Design review of a nanobody against a DUF7673 family protein

The starting nanobody sat against a DUF7673 family protein from Gammaproteobacteria, covering a helix end and the adjoining loop, with further contacts on the N-terminal helix. Every structure and binding outcome here was computed, not measured.

Target sequence: MATQPNQQSNRKQAQALVRSLVDLAMGDTGAASAAAQVLLSCYDGSSFHLCIRDMCVLDKQHYQAALLLINLRVLDGIEPQELFDDYKLFPKIAERWKDHLHYQVRGNDHG

Starting nanobody: QVQLQESGGGLVQPGGSLRLSCAASGSTFNINRMGWYRQVPGKERELVATIGNLGVALFADSARGRFTISRGNAKNTVYLQMNNLKPEDTAVYYCWSRLRGQPDEITWGQGTQVTVSS

Numbering is sequential along each chain, rather than by an antibody scheme. The binder's CDR1 and CDR2 converged on target Asp76, which took a salt bridge from Arg33 and hydrogen bonds from the backbone of residues 53 to 55. In CDR3, Arg98 paired with target Glu82. Each round edited the template, meaning the best design so far.

Round 1. With threonine in place of Arg33 and phenylalanine in place of Leu54, the binder was predicted to hold the target far more loosely than the template did. No reliable pose emerged. Arg33 had neutralized target Asp76, which short, uncharged threonine cannot do, and Leu54 had rested against target Asn71, Leu72, Leu75 and Asp76. Either edit could have been responsible.

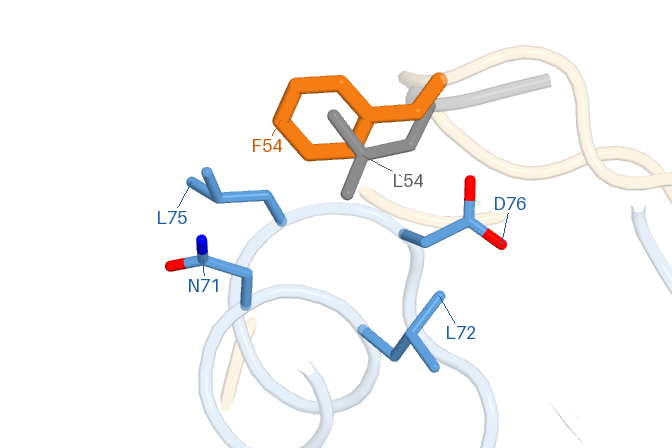
Phenylalanine in place of Leu54, overlaid on the earlier pose near target Asn71, Leu72, Leu75 and Asp76, with the old side chain gray, the new orange and target residues blue. Each close-up shows one of several predicted models, with close polar atoms joined by dashes; the discussion ignores those that don't recur across predictions.

Round 2. The form with glycine in place of Ala57, in CDR2, performed worse than the template in the model. Alanine's methyl group had touched target Gln7, whereas glycine only grazed Gln7 and Arg11. Binder Val56 gained packing, but Asn32 lost its hydrogen bond to the target Val74 backbone, suggesting that the disturbance reached CDR1.

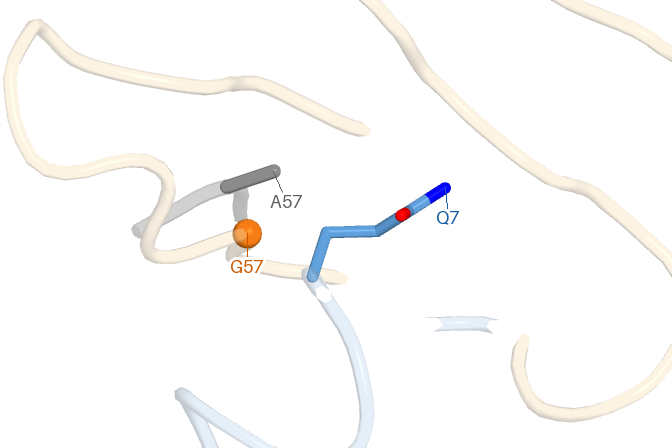
Glycine in place of Ala57, beside target Gln7.

Round 3. Alanine in place of Gly52 and aspartate in place of Gly55 were computed to disfavor complex formation strongly. The variant could not be placed with confidence. Both CDR2 glycines lay by target Asp76, and Gly55 hydrogen-bonded through its backbone to that residue and to Asn10. Crowding or repulsion between the aspartates was plausible, but the edits were not separated.

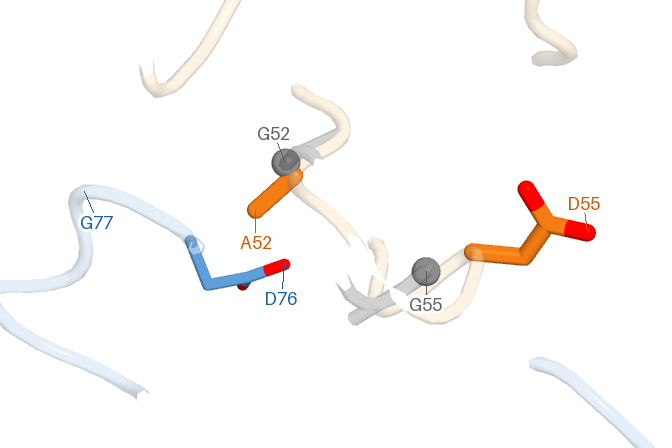
Alanine and aspartate in place of Gly52 and Gly55, overlaid on the earlier pose near target Asp76 and Gly77.

Round 4. Following the edit to leucine in place of Ile51, the target was expected to be bound better than by the template. Both side chains merely brushed target Gln7. Binder Val56 gained packing on target Arg11, while Phe59 eased away from Gln7, so the altered branching may have helped by resettling CDR2. This variant became the template.

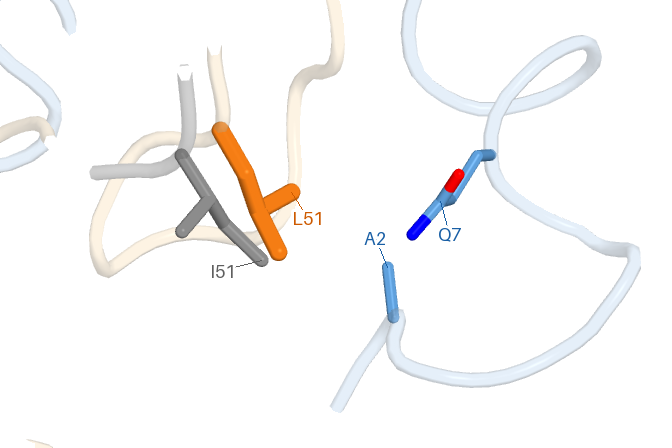
Leucine in place of Ile51, near target Ala2 and Gln7.

Round 5. Serine in place of Gly52 hindered predicted binding. Where glycine had hardly met target Asp76, serine hydrogen-bonded to it, but the pose shifted. Binder Asn32 and Arg33 lost their bonds to the target backbone at Val74 and Asp76, while Arg33 found Gly77 and Glu82. Even a small side chain here apparently displaced more than it added.

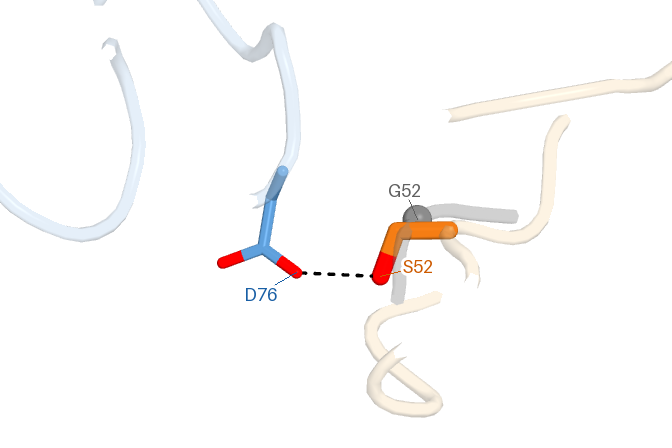
Serine in place of Gly52, beside target Asp76.

Round 6. The variant with glycine in place of Ala57 and arginine in place of Ile106 was a stronger predicted binder than the template. Position 57 again gave up its packing on target Gln7, and position 106, in CDR3, had no lasting contact in either form. Binder Leu51 now packed on Gln7, Val56 added a backbone bond to target Asp76, and Pro103 met target Arg73. The contrast with round 2 could have reflected Arg106, the presence of Leu51, or both. The two edits were carried forward.

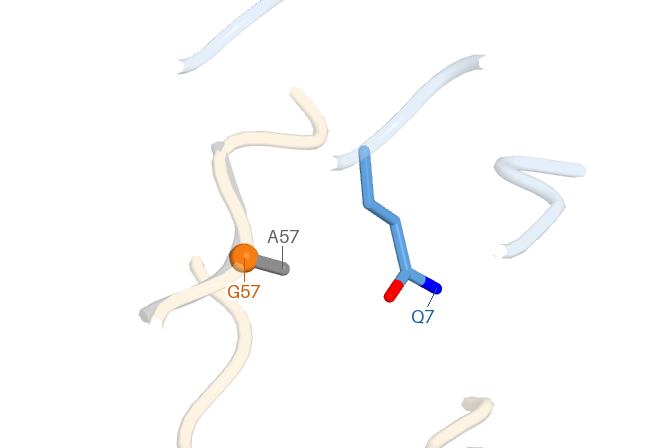
Glycine in place of Ala57, next to target Gln7.

Round 7. With phenylalanine in place of Leu54, the modelled binder held on much more loosely than the template. This edit alone was enough to leave no dependable pose. Leucine had nestled against target Asn71, Leu72, Leu75 and Asp76, and a broad, rigid ring probably could not fit there while preserving the backbone bond to Asp76.

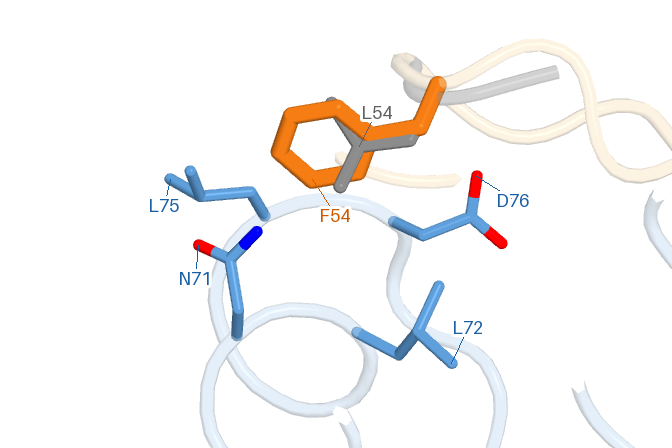
Phenylalanine in place of Leu54, overlaid on the earlier pose near target Asn71, Leu72, Leu75 and Asp76.

Round 8. The form with aspartate in place of Gly52 and phenylalanine in place of Leu58 performed far worse than the template in the prediction. Its placement was uncertain. Aspartate would have brought bulk and like charge toward target Asp76, while phenylalanine replaced a leucine that had packed on target Arg11, Ile78 and Glu82. Neither could be blamed alone.

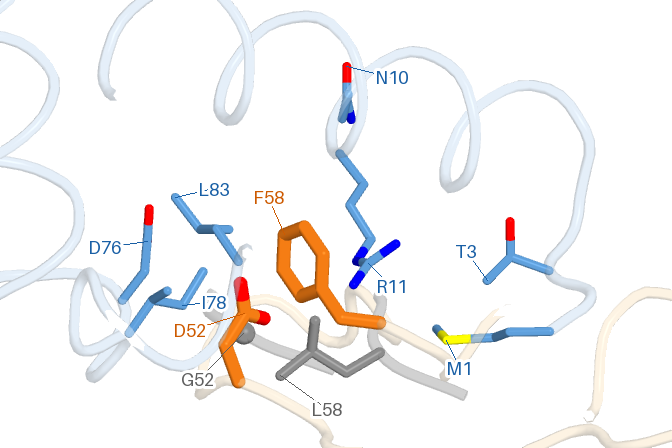
Aspartate and phenylalanine in place of Gly52 and Leu58, with target residues including Arg11, Asp76, Ile78 and Leu83.

Round 9. Aspartate in place of Asn30 and methionine in place of Arg100 were predicted to favor complex formation. Position 30, in CDR1, stayed clear of the target. Arg100 had leaned on target Val74, whereas methionine lay against Leu75, a reasonable match of nonpolar side chains. Binder Asp104 also no longer sat close to the like charge of target Glu79. Credit could not be divided, and both edits entered the template.

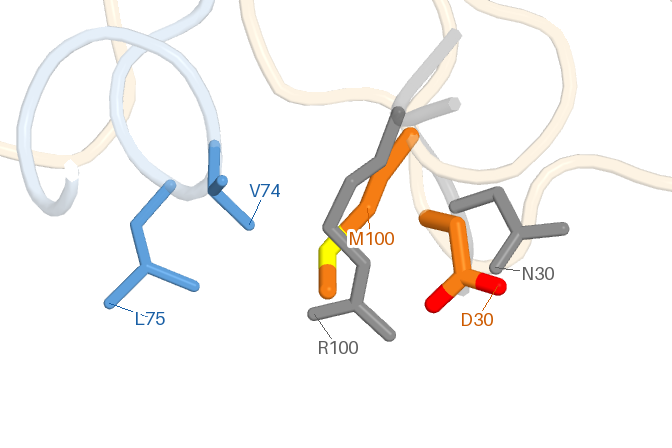
Aspartate and methionine in place of Asn30 and Arg100, with target Val74 and Leu75.

Round 10. With histidine in place of Asn32 and serine in place of Phe59, the target was expected to be bound far less well than by the template. Asparagine's hydrogen bond to the target Val74 backbone gave way to histidine bonds at Leu75 and Gly77, and binder Met100 lost its packing on Leu75. Position 59 was peripheral in both forms. The ring may have unsettled the fit, though its effect was not isolated.

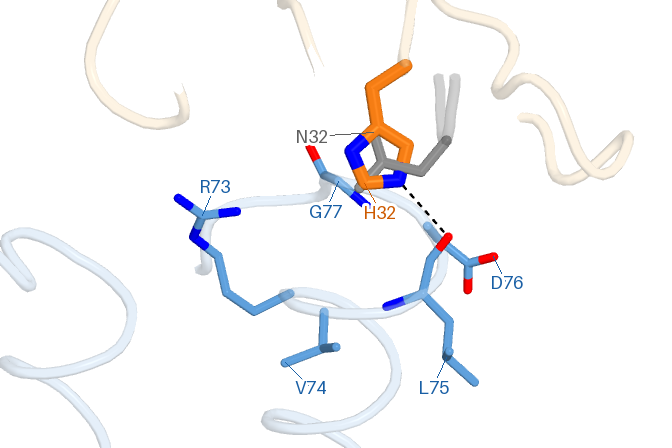
Histidine in place of Asn32, against target Arg73 through Gly77.

Round 11. Serine in place of Val56 severely hindered computed binding. No convincing pose remained. Valine had packed on target Asn10, Arg11 and Asp76, spanning the N-terminal helix and the Asp76 region. Small, polar serine presumably left that space underfilled.

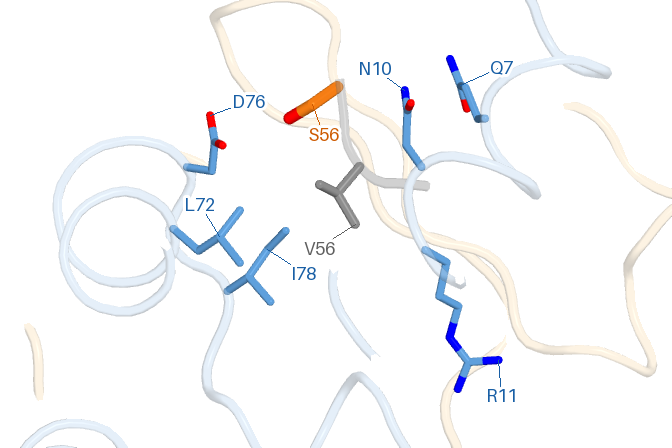
Serine in place of Val56, among target residues including Asn10, Arg11 and Asp76.

Round 12. The variant with glutamine in place of Leu54 and leucine in place of Gly55 was a weaker predicted binder than the template. Both positions kept their backbone hydrogen bonds, but glutamine lacked leucine's contact with target Asn71. A polar amide beside target Leu72 and Leu75, or strain from replacing a loop glycine, could have explained the decline.

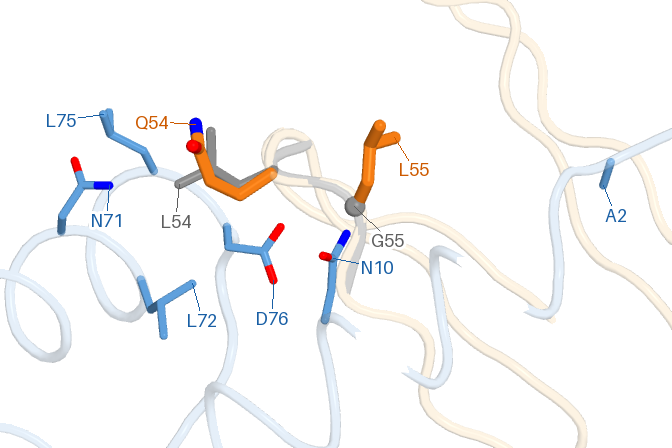
Glutamine and leucine in place of Leu54 and Gly55, near target Asn10, Asn71, Leu72, Leu75 and Asp76.

Round 13. With glycine in place of Leu51 and leucine in place of Arg106, the binder's predicted hold was far looser than the template's. The pose became unreliable. Leu51 had packed on target Gln7 and may have braced CDR2, while Arg106 had only skimmed target Glu79. Their separate contributions remained unknown.

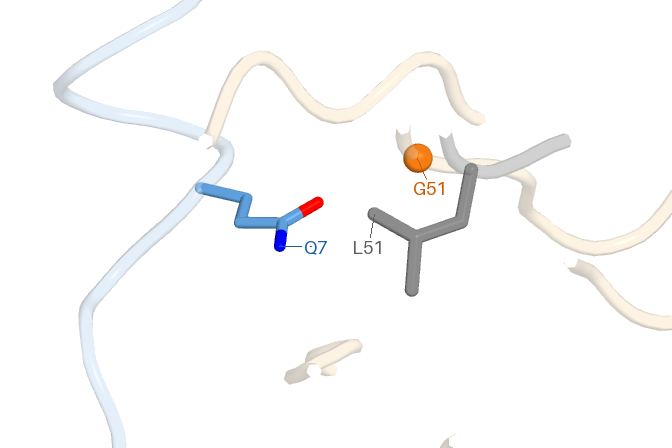
Glycine in place of Leu51, near target Gln7.

Round 14. The form with tyrosine in place of Gly52 and tryptophan in place of Leu58 fared much worse than the template in the model. No trustworthy pose was found. One large ring replaced the glycine beside target Asp76, and another the leucine against target Arg11, Ile78 and Glu82. Crowding was plausible at either site.

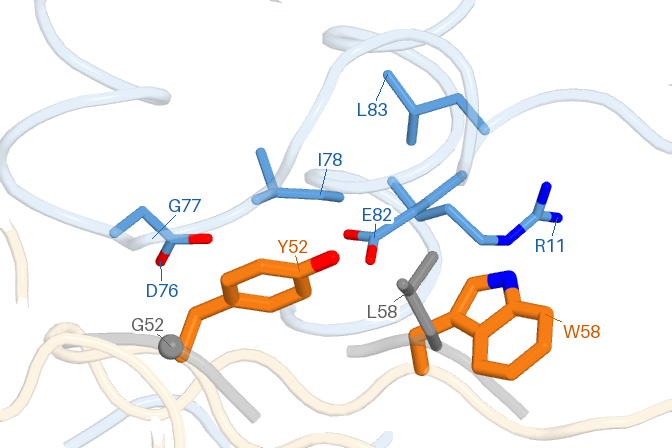
Tyrosine and tryptophan in place of Gly52 and Leu58, overlaid on the earlier pose near target Arg11, Asp76, Ile78 and Glu82.

Round 15. Aspartate in place of Asn32 and histidine in place of Gly55 were computed to weigh heavily against complex formation. Aspartate, lacking asparagine's side-chain donor, lost the bond to the target Val74 backbone and put negative charge against Asp76. Histidine reached target Pro5, but position 55 lost its backbone bond to Asp76. Binder Arg98 also lost its salt bridge to target Glu82. Both edits may have contributed.

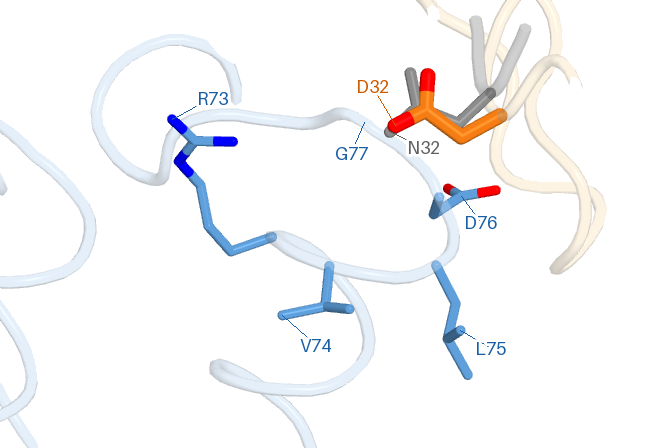
Aspartate in place of Asn32, against target Arg73 through Gly77.

Round 16. With phenylalanine in place of Asn53 and methionine in place of Leu58, the target was expected to be bound much worse than by the template. Phenylalanine kept the backbone bond to target Asp76 and added packing on Leu75. Methionine still met target Arg11 and Ile78, trading Glu82 for Leu83. These modest contact changes did not explain so large a drop.

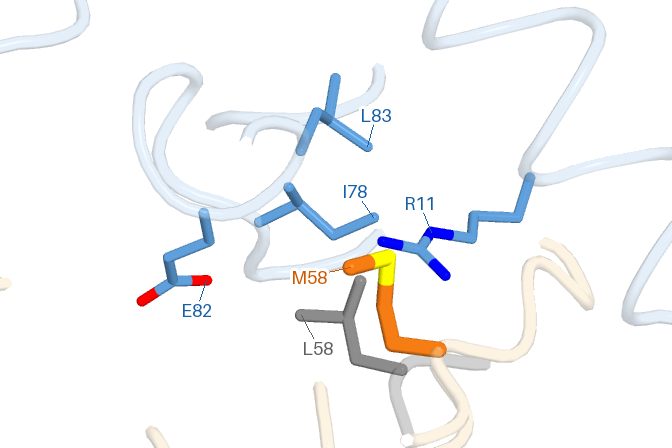
Methionine in place of Leu58, among target Arg11, Ile78, Glu82 and Leu83.

The best design was the round 9 template, carrying Asp30, Leu51, Gly57, Met100 and Arg106. It was predicted to bind far better than the start, with a confidently modelled interface.

Final nanobody: QVQLQESGGGLVQPGGSLRLSCAASGSTFDINRMGWYRQVPGKERELVATLGNLGVGLFADSARGRFTISRGNAKNTVYLQMNNLKPEDTAVYYCWSRLMGQPDERTWGQGTQVTVSS

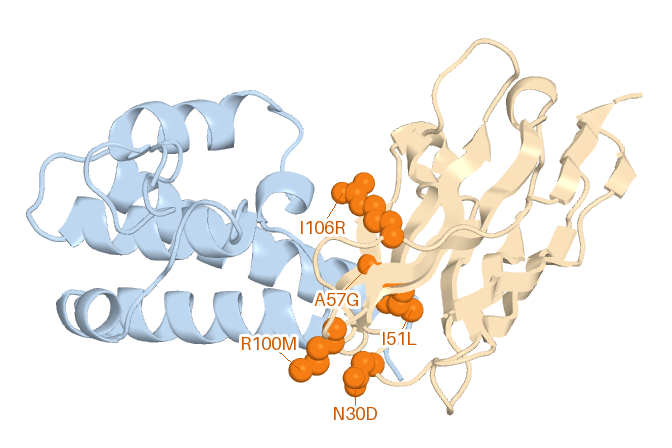
The final complex, with the target pale blue, the binder pale orange and the side chains that differ from the start as orange spheres.

The predictions favored a binder built around target Asp76, with a salt bridge from Arg33 and backbone hydrogen bonds from CDR2 residues 53 to 56. Alongside, Asn32 supplied a donor to the target Val74 backbone, and Arg98 a positive charge for target Glu79 and Glu82. Aliphatic side chains filled out the interface: binder Leu54 on target Leu72 and Leu75, Val56 on Asn10 and Arg11, Leu58 on Ile78, Leu51 on Gln7, and Met100 on Leu75.

Single edits argued against an aromatic ring at binder position 54, a small polar residue at 56, and even serine at 52, where glycine fared best. Paired edits suggested, less firmly, keeping Gly55 and Leu58 and avoiding acidic side chains near target Asp76. The predicted gains came from edits at the margins that left this central arrangement intact.